Mutating a nanobody against a Sapindales pentatricopeptide repeat protein

The target is a pentatricopeptide repeat-containing protein from Sapindales, possibly just one domain of it: MSMVGDGFVVFSAILRRGFNLDVMTFTHLIKGLFTKGRPMEATRLLNKMIVFGCRPDVVTFATLIHGLCRSDNPIVALELHEHVVNGNSKYGVTCKPNIVWYGSIIDGLCKDGFTDKAKELFSKMKGNGCW

The starting nanobody, numbered sequentially along the chain: QVQLVESGGGLVQAGGSLRLSCAASGRTSKIVIMGWFRQAPGKEREFVAAIQLFLGITYYADSVKGRFTISRDNAKNTVYLQMNSLKPEDTAVYYCAASRLSFGFREEEQYAYWGQGTQVTVSS

Computed backbone of the complex, before any changes:
Amino acid sequence: MSMVGDGFVVFSAILRRGFNLDVMTFTHLIKGLFTKGRPMEATRLLNKMIVFGCRPDVVTFATLIHGLCRSDNPIVALELHEHVVNGNSKYGVTCKPNIVWYGSIIDGLCKDGFTDKAKELFSKMKGNGCW
Amino acid sequence: QVQLVESGGGLVQAGGSLRLSCAASGRTSKIVIMGWFRQAPGKEREFVAAIQLFLGITYYADSVKGRFTISRDNAKNTVYLQMNSLKPEDTAVYYCAASRLSFGFREEEQYAYWGQGTQVTVSS
């Protein structure tokens, strides 16, 4: 059974019936792809979401950050974090990360030996008042 | 361990086009970025272009911006460099490189894996 295949069938059926996909549906599909061990496809869905005109929110980005860290991709998670917090217009929004978001990236960076980057991110978290 | 194999090099007239390919094999699931470097005779190896494989973000050296396009196919293991409006100054050995790190992508020292290079020669 392929969660991606099931998601594609639901996605196609929704579009054929004229329903608009919303942020929660895309976020659920993204989480499913991470659960299946397909992190690149999960990040590709982010791009499809944006092209479709559906704006990612803080839950969407937190799902991506958590999934990337859990799939041993903390450098990608850090890069995504920088785009989101620095107002990168590619994603159309700026979101304020929560403490779980920062913690996931910091833990992943430390595990992979990027302690300088982890320290830098921890300092940014404290400066932004996110505890 | 990752192996990179370049192809598509050759001789081309100034103003012409060439497409380089780089096929990655081995443990490619942790590769975050792939890029191209080039080395002309008597010169230091220089950054040409890179693509971040997860987020799809592309980067270019100023000297090739607008003429070269880096892309990847839907399979994650092959990266392309489309080189248009080629100049004699583009003559070099082109190397494919890959890294688990996307930071410092312009610096050759950040890339752990390298191809053997493919010659591109642009005649006037």

Nothing here was measured, and every structure and outcome comes from computational prediction.

The first variant, K30->P + L53->Q, was predicted to be very harmful. In the starting design, K30 in CDR1 formed a salt bridge with the target's loop residue D72 and a hydrogen bond to its backbone, while L53 in CDR2 rested against the target's M40. Proline has no charge or donor group to offer, and glutamine is a polar substitute for a greasy contact. The mutant could not be placed reliably on the target, and either mutation might have been responsible. The starting design remained the reference.

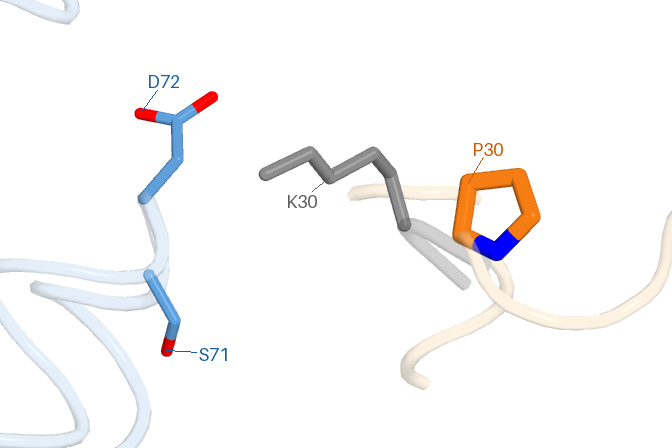
K30->P near the target's S71 and D72, with the old side chain in gray, the new one in orange and target residues in blue. Here and below, any dashes link polar atoms that lie close in one sampled model; some don't hold up in repeat predictions, and the text doesn't count them.

F54->S, on its own, gave a large predicted loss. This CDR2 phenylalanine had sat among the target's P39, M40, T43, L68, N73 and V76, a mostly nonpolar patch built largely from helices, and its backbone was hydrogen-bonded to T43. With serine, no convincing binding position emerged. A small hydroxyl side chain cannot cover the same surface, so I infer that the ring was an anchor. The mutation was dropped.

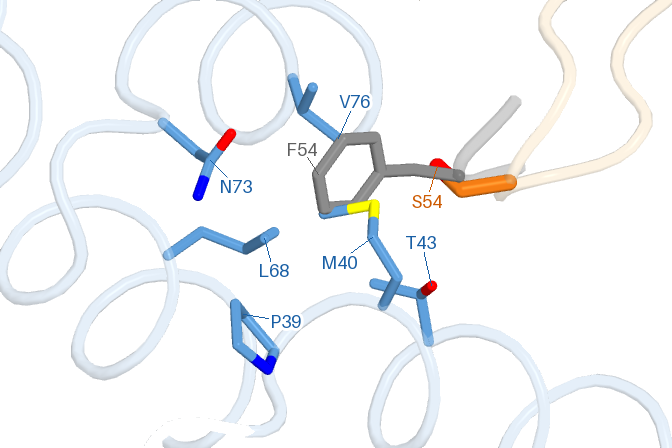
F54->S among the target's P39, M40, T43, L68, N73 and V76.

With Q52->K + G56->E, both in CDR2, predicted binding was improved. Q52 had hydrogen-bonded to the target's E79. Lysine lost that bond but stayed against E79, placing a positive side chain beside an acid. G56 had made no lasting contact, whereas glutamate formed a salt bridge with the target's R44. The binder's framework joined in too, with R72 touching M40 and N74 hydrogen-bonding to R44, although the binder's L53, L101 and F103 each gave up some nonpolar contact. Better charge matching is a plausible explanation, but the credit cannot be divided between the mutations. This variant became the reference.

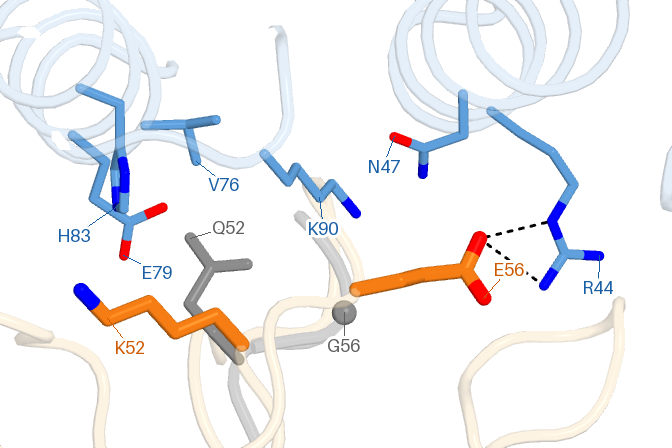
Q52->K + G56->E with the target's R44, N47, V76, E79, H83 and K90.

L101->T in CDR3 was predicted to be helpful. Leucine had been touching F114 in a target loop, and the smaller, more polar threonine touched the same residue. The contacts do not explain the gain, though they show that leucine was not needed to reach F114. T101 was carried forward with K52 and E56.

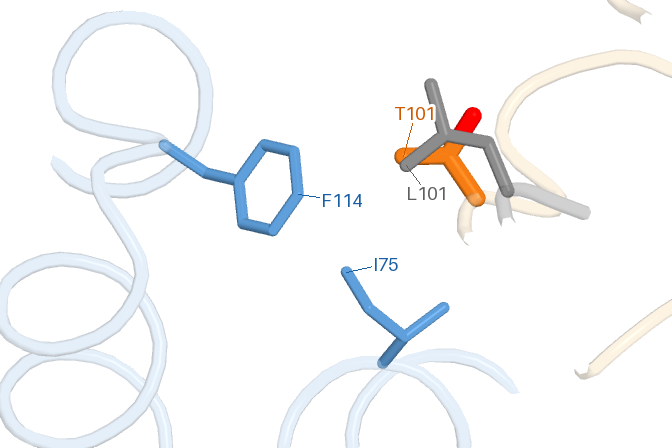
L101->T beside the target's I75 and F114.

K52->D + F103->Y was far inferior by the score. Aspartate still lay against the target's E79, but now two negative charges were side by side. In CDR3, F103 had contacted the target's I75, L78, F114 and K117, and tyrosine kept only F114 and K117. The binder's K30 also lost its bonds to the target's D72 and D112, and new contacts from the binder's F54, L55 and I57 did not make up the difference. Charge repulsion is a natural suspect, though the added hydroxyl may also have suited the nonpolar I75 and L78 poorly. Neither mutation was kept.

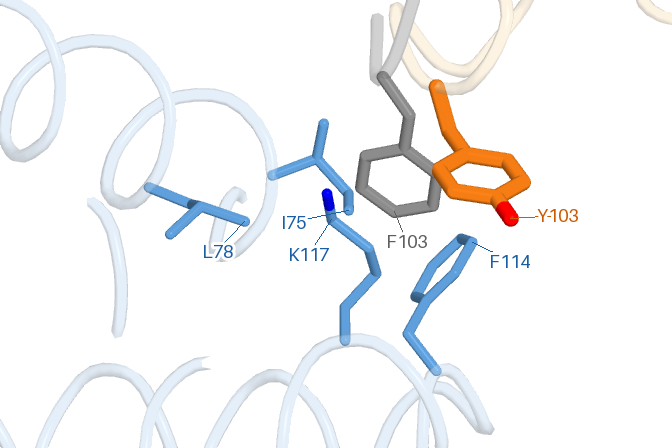
F103->Y with the target's I75, L78, F114 and K117.

F54->Q + Q110->N was expected to hurt badly. Glutamine at 54 still reached the target's M40 and V76, but lost P39, N73 and T43, including the backbone hydrogen bond. The damage spread, as the binder's V32 left V76 and the salt bridges from its K30 to D112 and from its E56 to R44 disappeared. Position 110 in CDR3 had no consistent contact with either side chain. That points to position 54, where a flexible amide probably could not stand in for a broad ring. The reference stayed as it was.

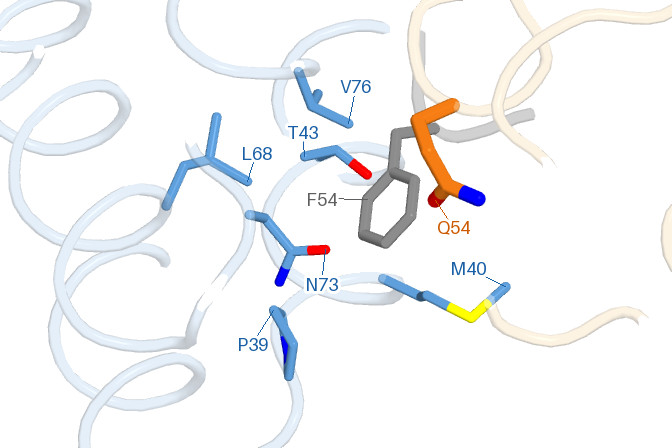
F54->Q among the target's P39, M40, T43, L68, N73 and V76.

For K30->R + I57->Y, predicted binding was reduced. Arginine preserved the salt bridge to the target's D112 but lost both the salt bridge and the backbone hydrogen bond that lysine had made with D72. In CDR2, tyrosine kept isoleucine's contact with the target's H83 and also reached K90, hydrogen-bonding to its backbone. So the variant added contacts at one loop of the target and surrendered them at another. The same charge in a different shape may not have been enough at position 30, but the mutations were not tested separately, and both were discarded.

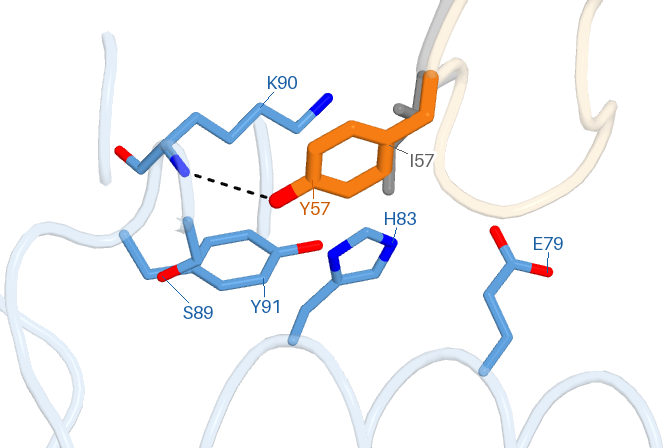
I57->Y near the target's E79, H83, S89, K90 and Y91.

E56->Q + S102->R was predicted to be strongly harmful. E56 had been paired with the target's R44, and S102 in CDR3 had sat against the target's E79 and hydrogen-bonded to it. Glutamine removed the charge needed for the salt bridge. Arginine might look attractive next to an acid, but it is much larger than serine and may not have fitted. With no trustworthy model of the complex, these remain guesses. The reference was unchanged.

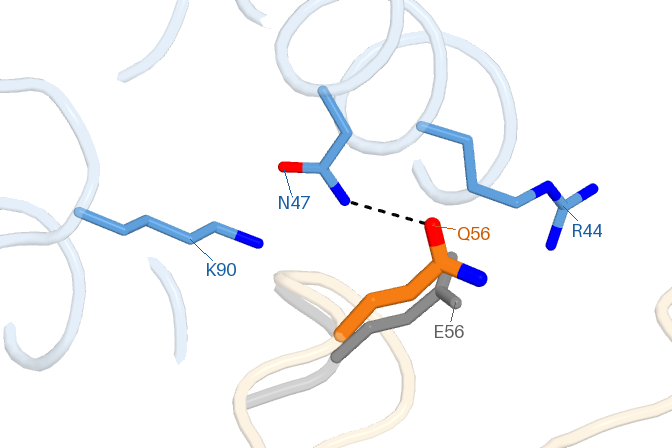
E56->Q with the target's R44, N47 and K90.

F54->N + I57->N brought a large predicted loss. Small amides replaced both the ring in the target's patch around M40 and V76 and the isoleucine against its H83, and the prediction could not settle on a bound arrangement. Given the serine result, losing F54 was probably sufficient, so this says little about position 57. The variant was set aside.

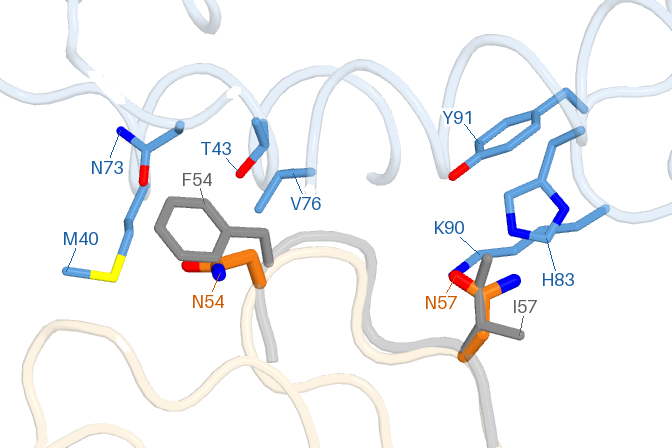
F54->N + I57->N with the target's M40, T43, N73, V76, H83, K90 and Y91.

With L55->F + E56->D, predicted binding was sharply reduced. L55 in CDR2 had contacted the target's T43, E79 and L80, with a backbone hydrogen bond to K90. Phenylalanine kept those side-chain contacts and added V76, while the backbone bond went to N47 instead. Aspartate, one carbon shorter than glutamate, only grazed the target's R44, and the salt bridge was gone. The shorter reach may have mattered, or the bulkier ring may have shifted the loop. The reference kept L55 and E56.

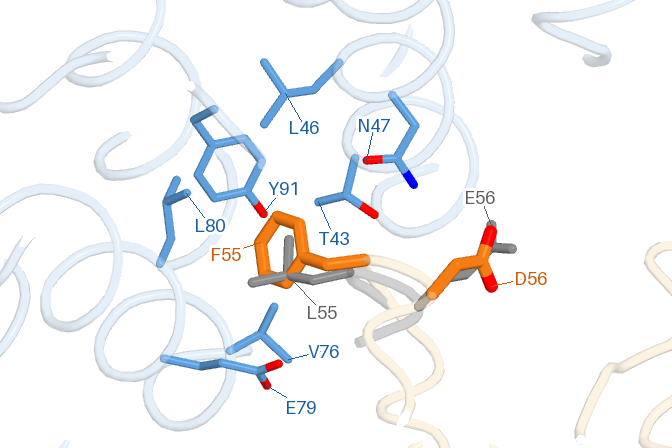
L55->F + E56->D with the target's T43, L46, N47, V76, E79, L80 and Y91.

F54->W + T101->Y gave a predicted gain. Tryptophan covered the target's P39, M40, T43, N73 and V76, as phenylalanine had in the reference, and extended to L68, although the backbone hydrogen bond to T43 was lost. Tyrosine at 101 kept the target's F114 and added I75. Elsewhere in the binder, L53 gained a backbone hydrogen bond to R44, E56 settled against R44, and F103 traded I75 for E79, while L55 left T43 and N74 lost its bond to R44. Both larger rings plausibly covered more nonpolar surface, but neither can be credited alone. This became the reference, with K52 and E56 retained.

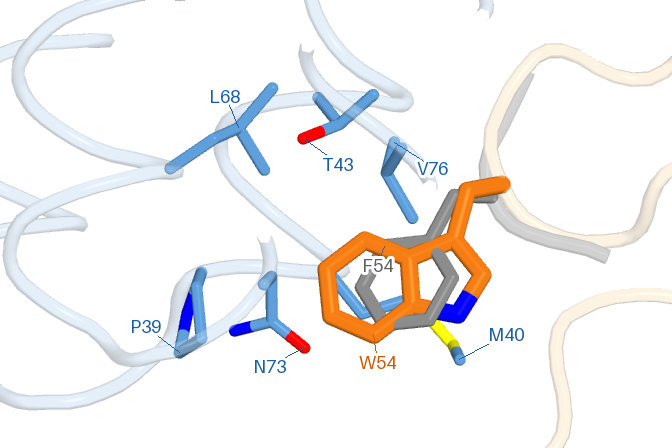
F54->W among the target's P39, M40, T43, L68, N73 and V76.

V32->M + W54->Q was expected to hurt considerably. In CDR1, methionine touched the target's I75 just as valine had. Glutamine at 54 again held only M40 and V76 out of the patch the ring had covered. Hydrogen bonds from the binder's K30, L53 and L55 to the target's D72, R44 and N47, respectively, were also lost, despite some new nonpolar contact from L55 and F103. The resemblance to the earlier glutamine variant suggests that position 54 was the main problem. Neither mutation was adopted.

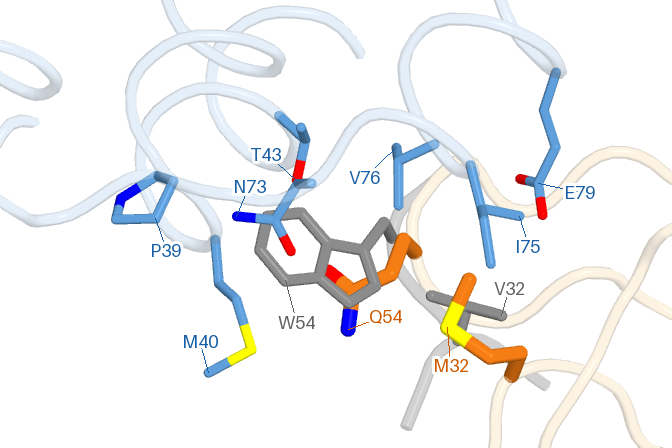
W54->Q + V32->M with the target's P39, M40, T43, N73, I75, V76 and E79.

I57->V + F103->D was predicted to be very harmful. Valine maintained isoleucine's contacts with the target's H83 and K90. F103 had lain against the target's L78, E79 and K117, and aspartate exchanged that packing for a salt bridge with K117, while landing close to the target's acidic E82 and E120. The binder's K52 gained a hydrogen bond to H83 and its Y101 reached K117, but the variant was still rejected. Most likely, the new salt bridge could not pay for a missing ring and unfavorable neighboring charges.

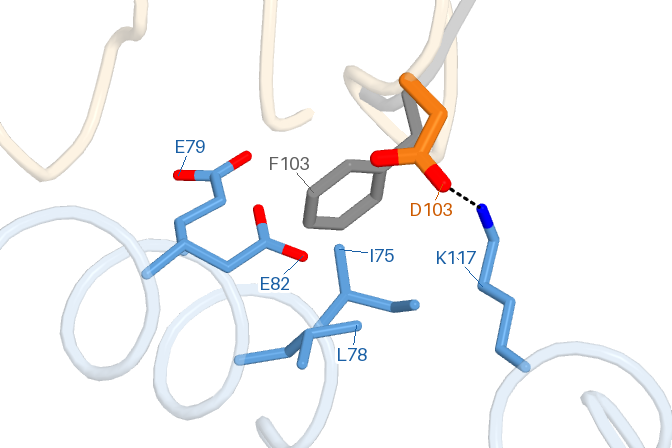
F103->D with the target's I75, L78, E79, E82 and K117.

L55->V + Y101->F came out far inferior by the score. The shorter valine lost contact with the target's E79 and L80 and the backbone hydrogen bond to N47, keeping only the bond to K90. Phenylalanine at 101 touched the target's I75 and F114 just as tyrosine had, and the binder's F103 swapped E79 for I75. The visible losses implicate position 55, though a role for the tyrosine hydroxyl cannot be excluded. The reference did not change.

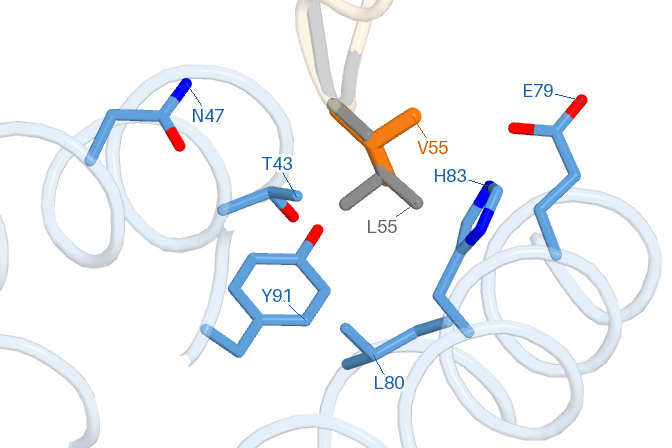
L55->V with the target's T43, N47, E79, L80, H83 and Y91.

I31->V + W54->L produced a large predicted loss. Position 31 in CDR1 made no stable contact before or after. Leucine at 54 touched the target's P39 and V76 and restored the backbone hydrogen bond to T43, but lost M40, L68 and N73. The neighboring binder residues L53 and E56 lost interactions with R44, and L55 lost its bond to N47. Some contacts returned through the binder's L55 and N74, without rescuing the variant, which was dropped. Being hydrophobic was apparently not enough at 54, and the breadth of an aromatic ring seemed to matter.

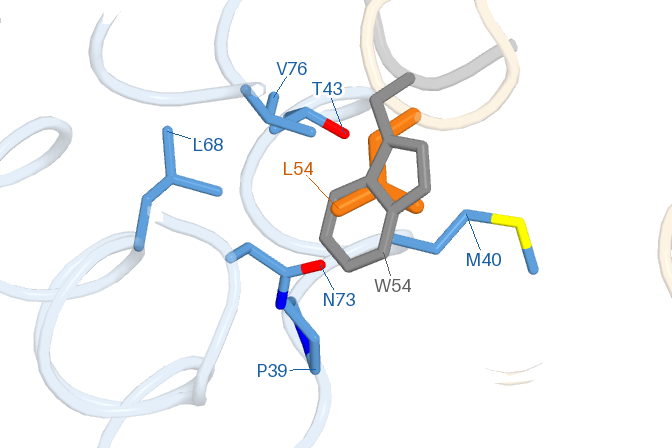
W54->L among the target's P39, M40, T43, L68, N73 and V76.

The best design overall was therefore the reference established by F54->W + T101->Y. Relative to the start it carried Q52->K + F54->W + G56->E + L101->Y, and it was far superior by the score, with a confidently modelled interface.

Its sequence: QVQLVESGGGLVQAGGSLRLSCAASGRTSKIVIMGWFRQAPGKEREFVAAIKLWLEITYYADSVKGRFTISRDNAKNTVYLQMNSLKPEDTAVYYCAASRYSFGFREEEQYAYWGQGTQVTVSS

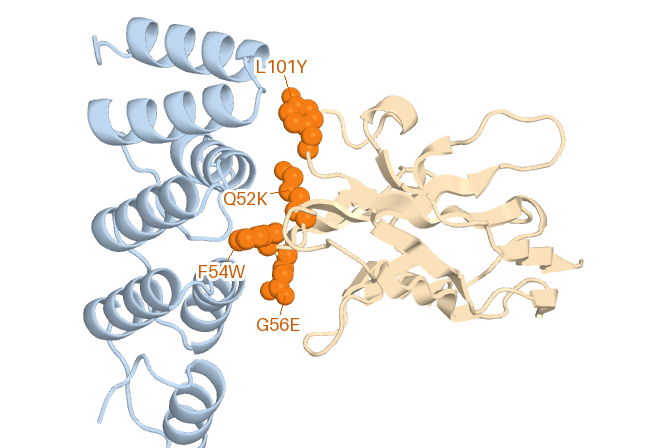
The whole final complex, with the target in pale blue, the binder in pale orange and the side chains that differ from the start as orange spheres.

Above all, the predictions favored a large aromatic side chain at binder position 54, covering the target's P39, M40, T43, L68, N73 and V76. Tryptophan and phenylalanine both served, while every variant with serine, asparagine, glutamine or leucine there fared much worse. The rest of CDR2 was best with lysine at 52 beside the target's E79, leucine at 55 against E79 and L80, isoleucine at 57 against H83 and K90, and glutamate at 56, which in the final model lay against R44 and hydrogen-bonded to N47.

Outside CDR2, the predictions favored lysine at 30 for the target's D72, a small serine at 102 to hydrogen-bond with E79, and phenylalanine at 103 against L78, E79 and K117. Position 101, by the target's I75 and F114, was more accommodating, with threonine and tyrosine each appearing in an improved variant. Most of these preferences came from paired mutations and are less certain than the one at 54. On this evidence, the things to avoid are losing the ring at 54, shortening 55 or 56, and placing an acid at 52 or 103, near the target's own glutamates.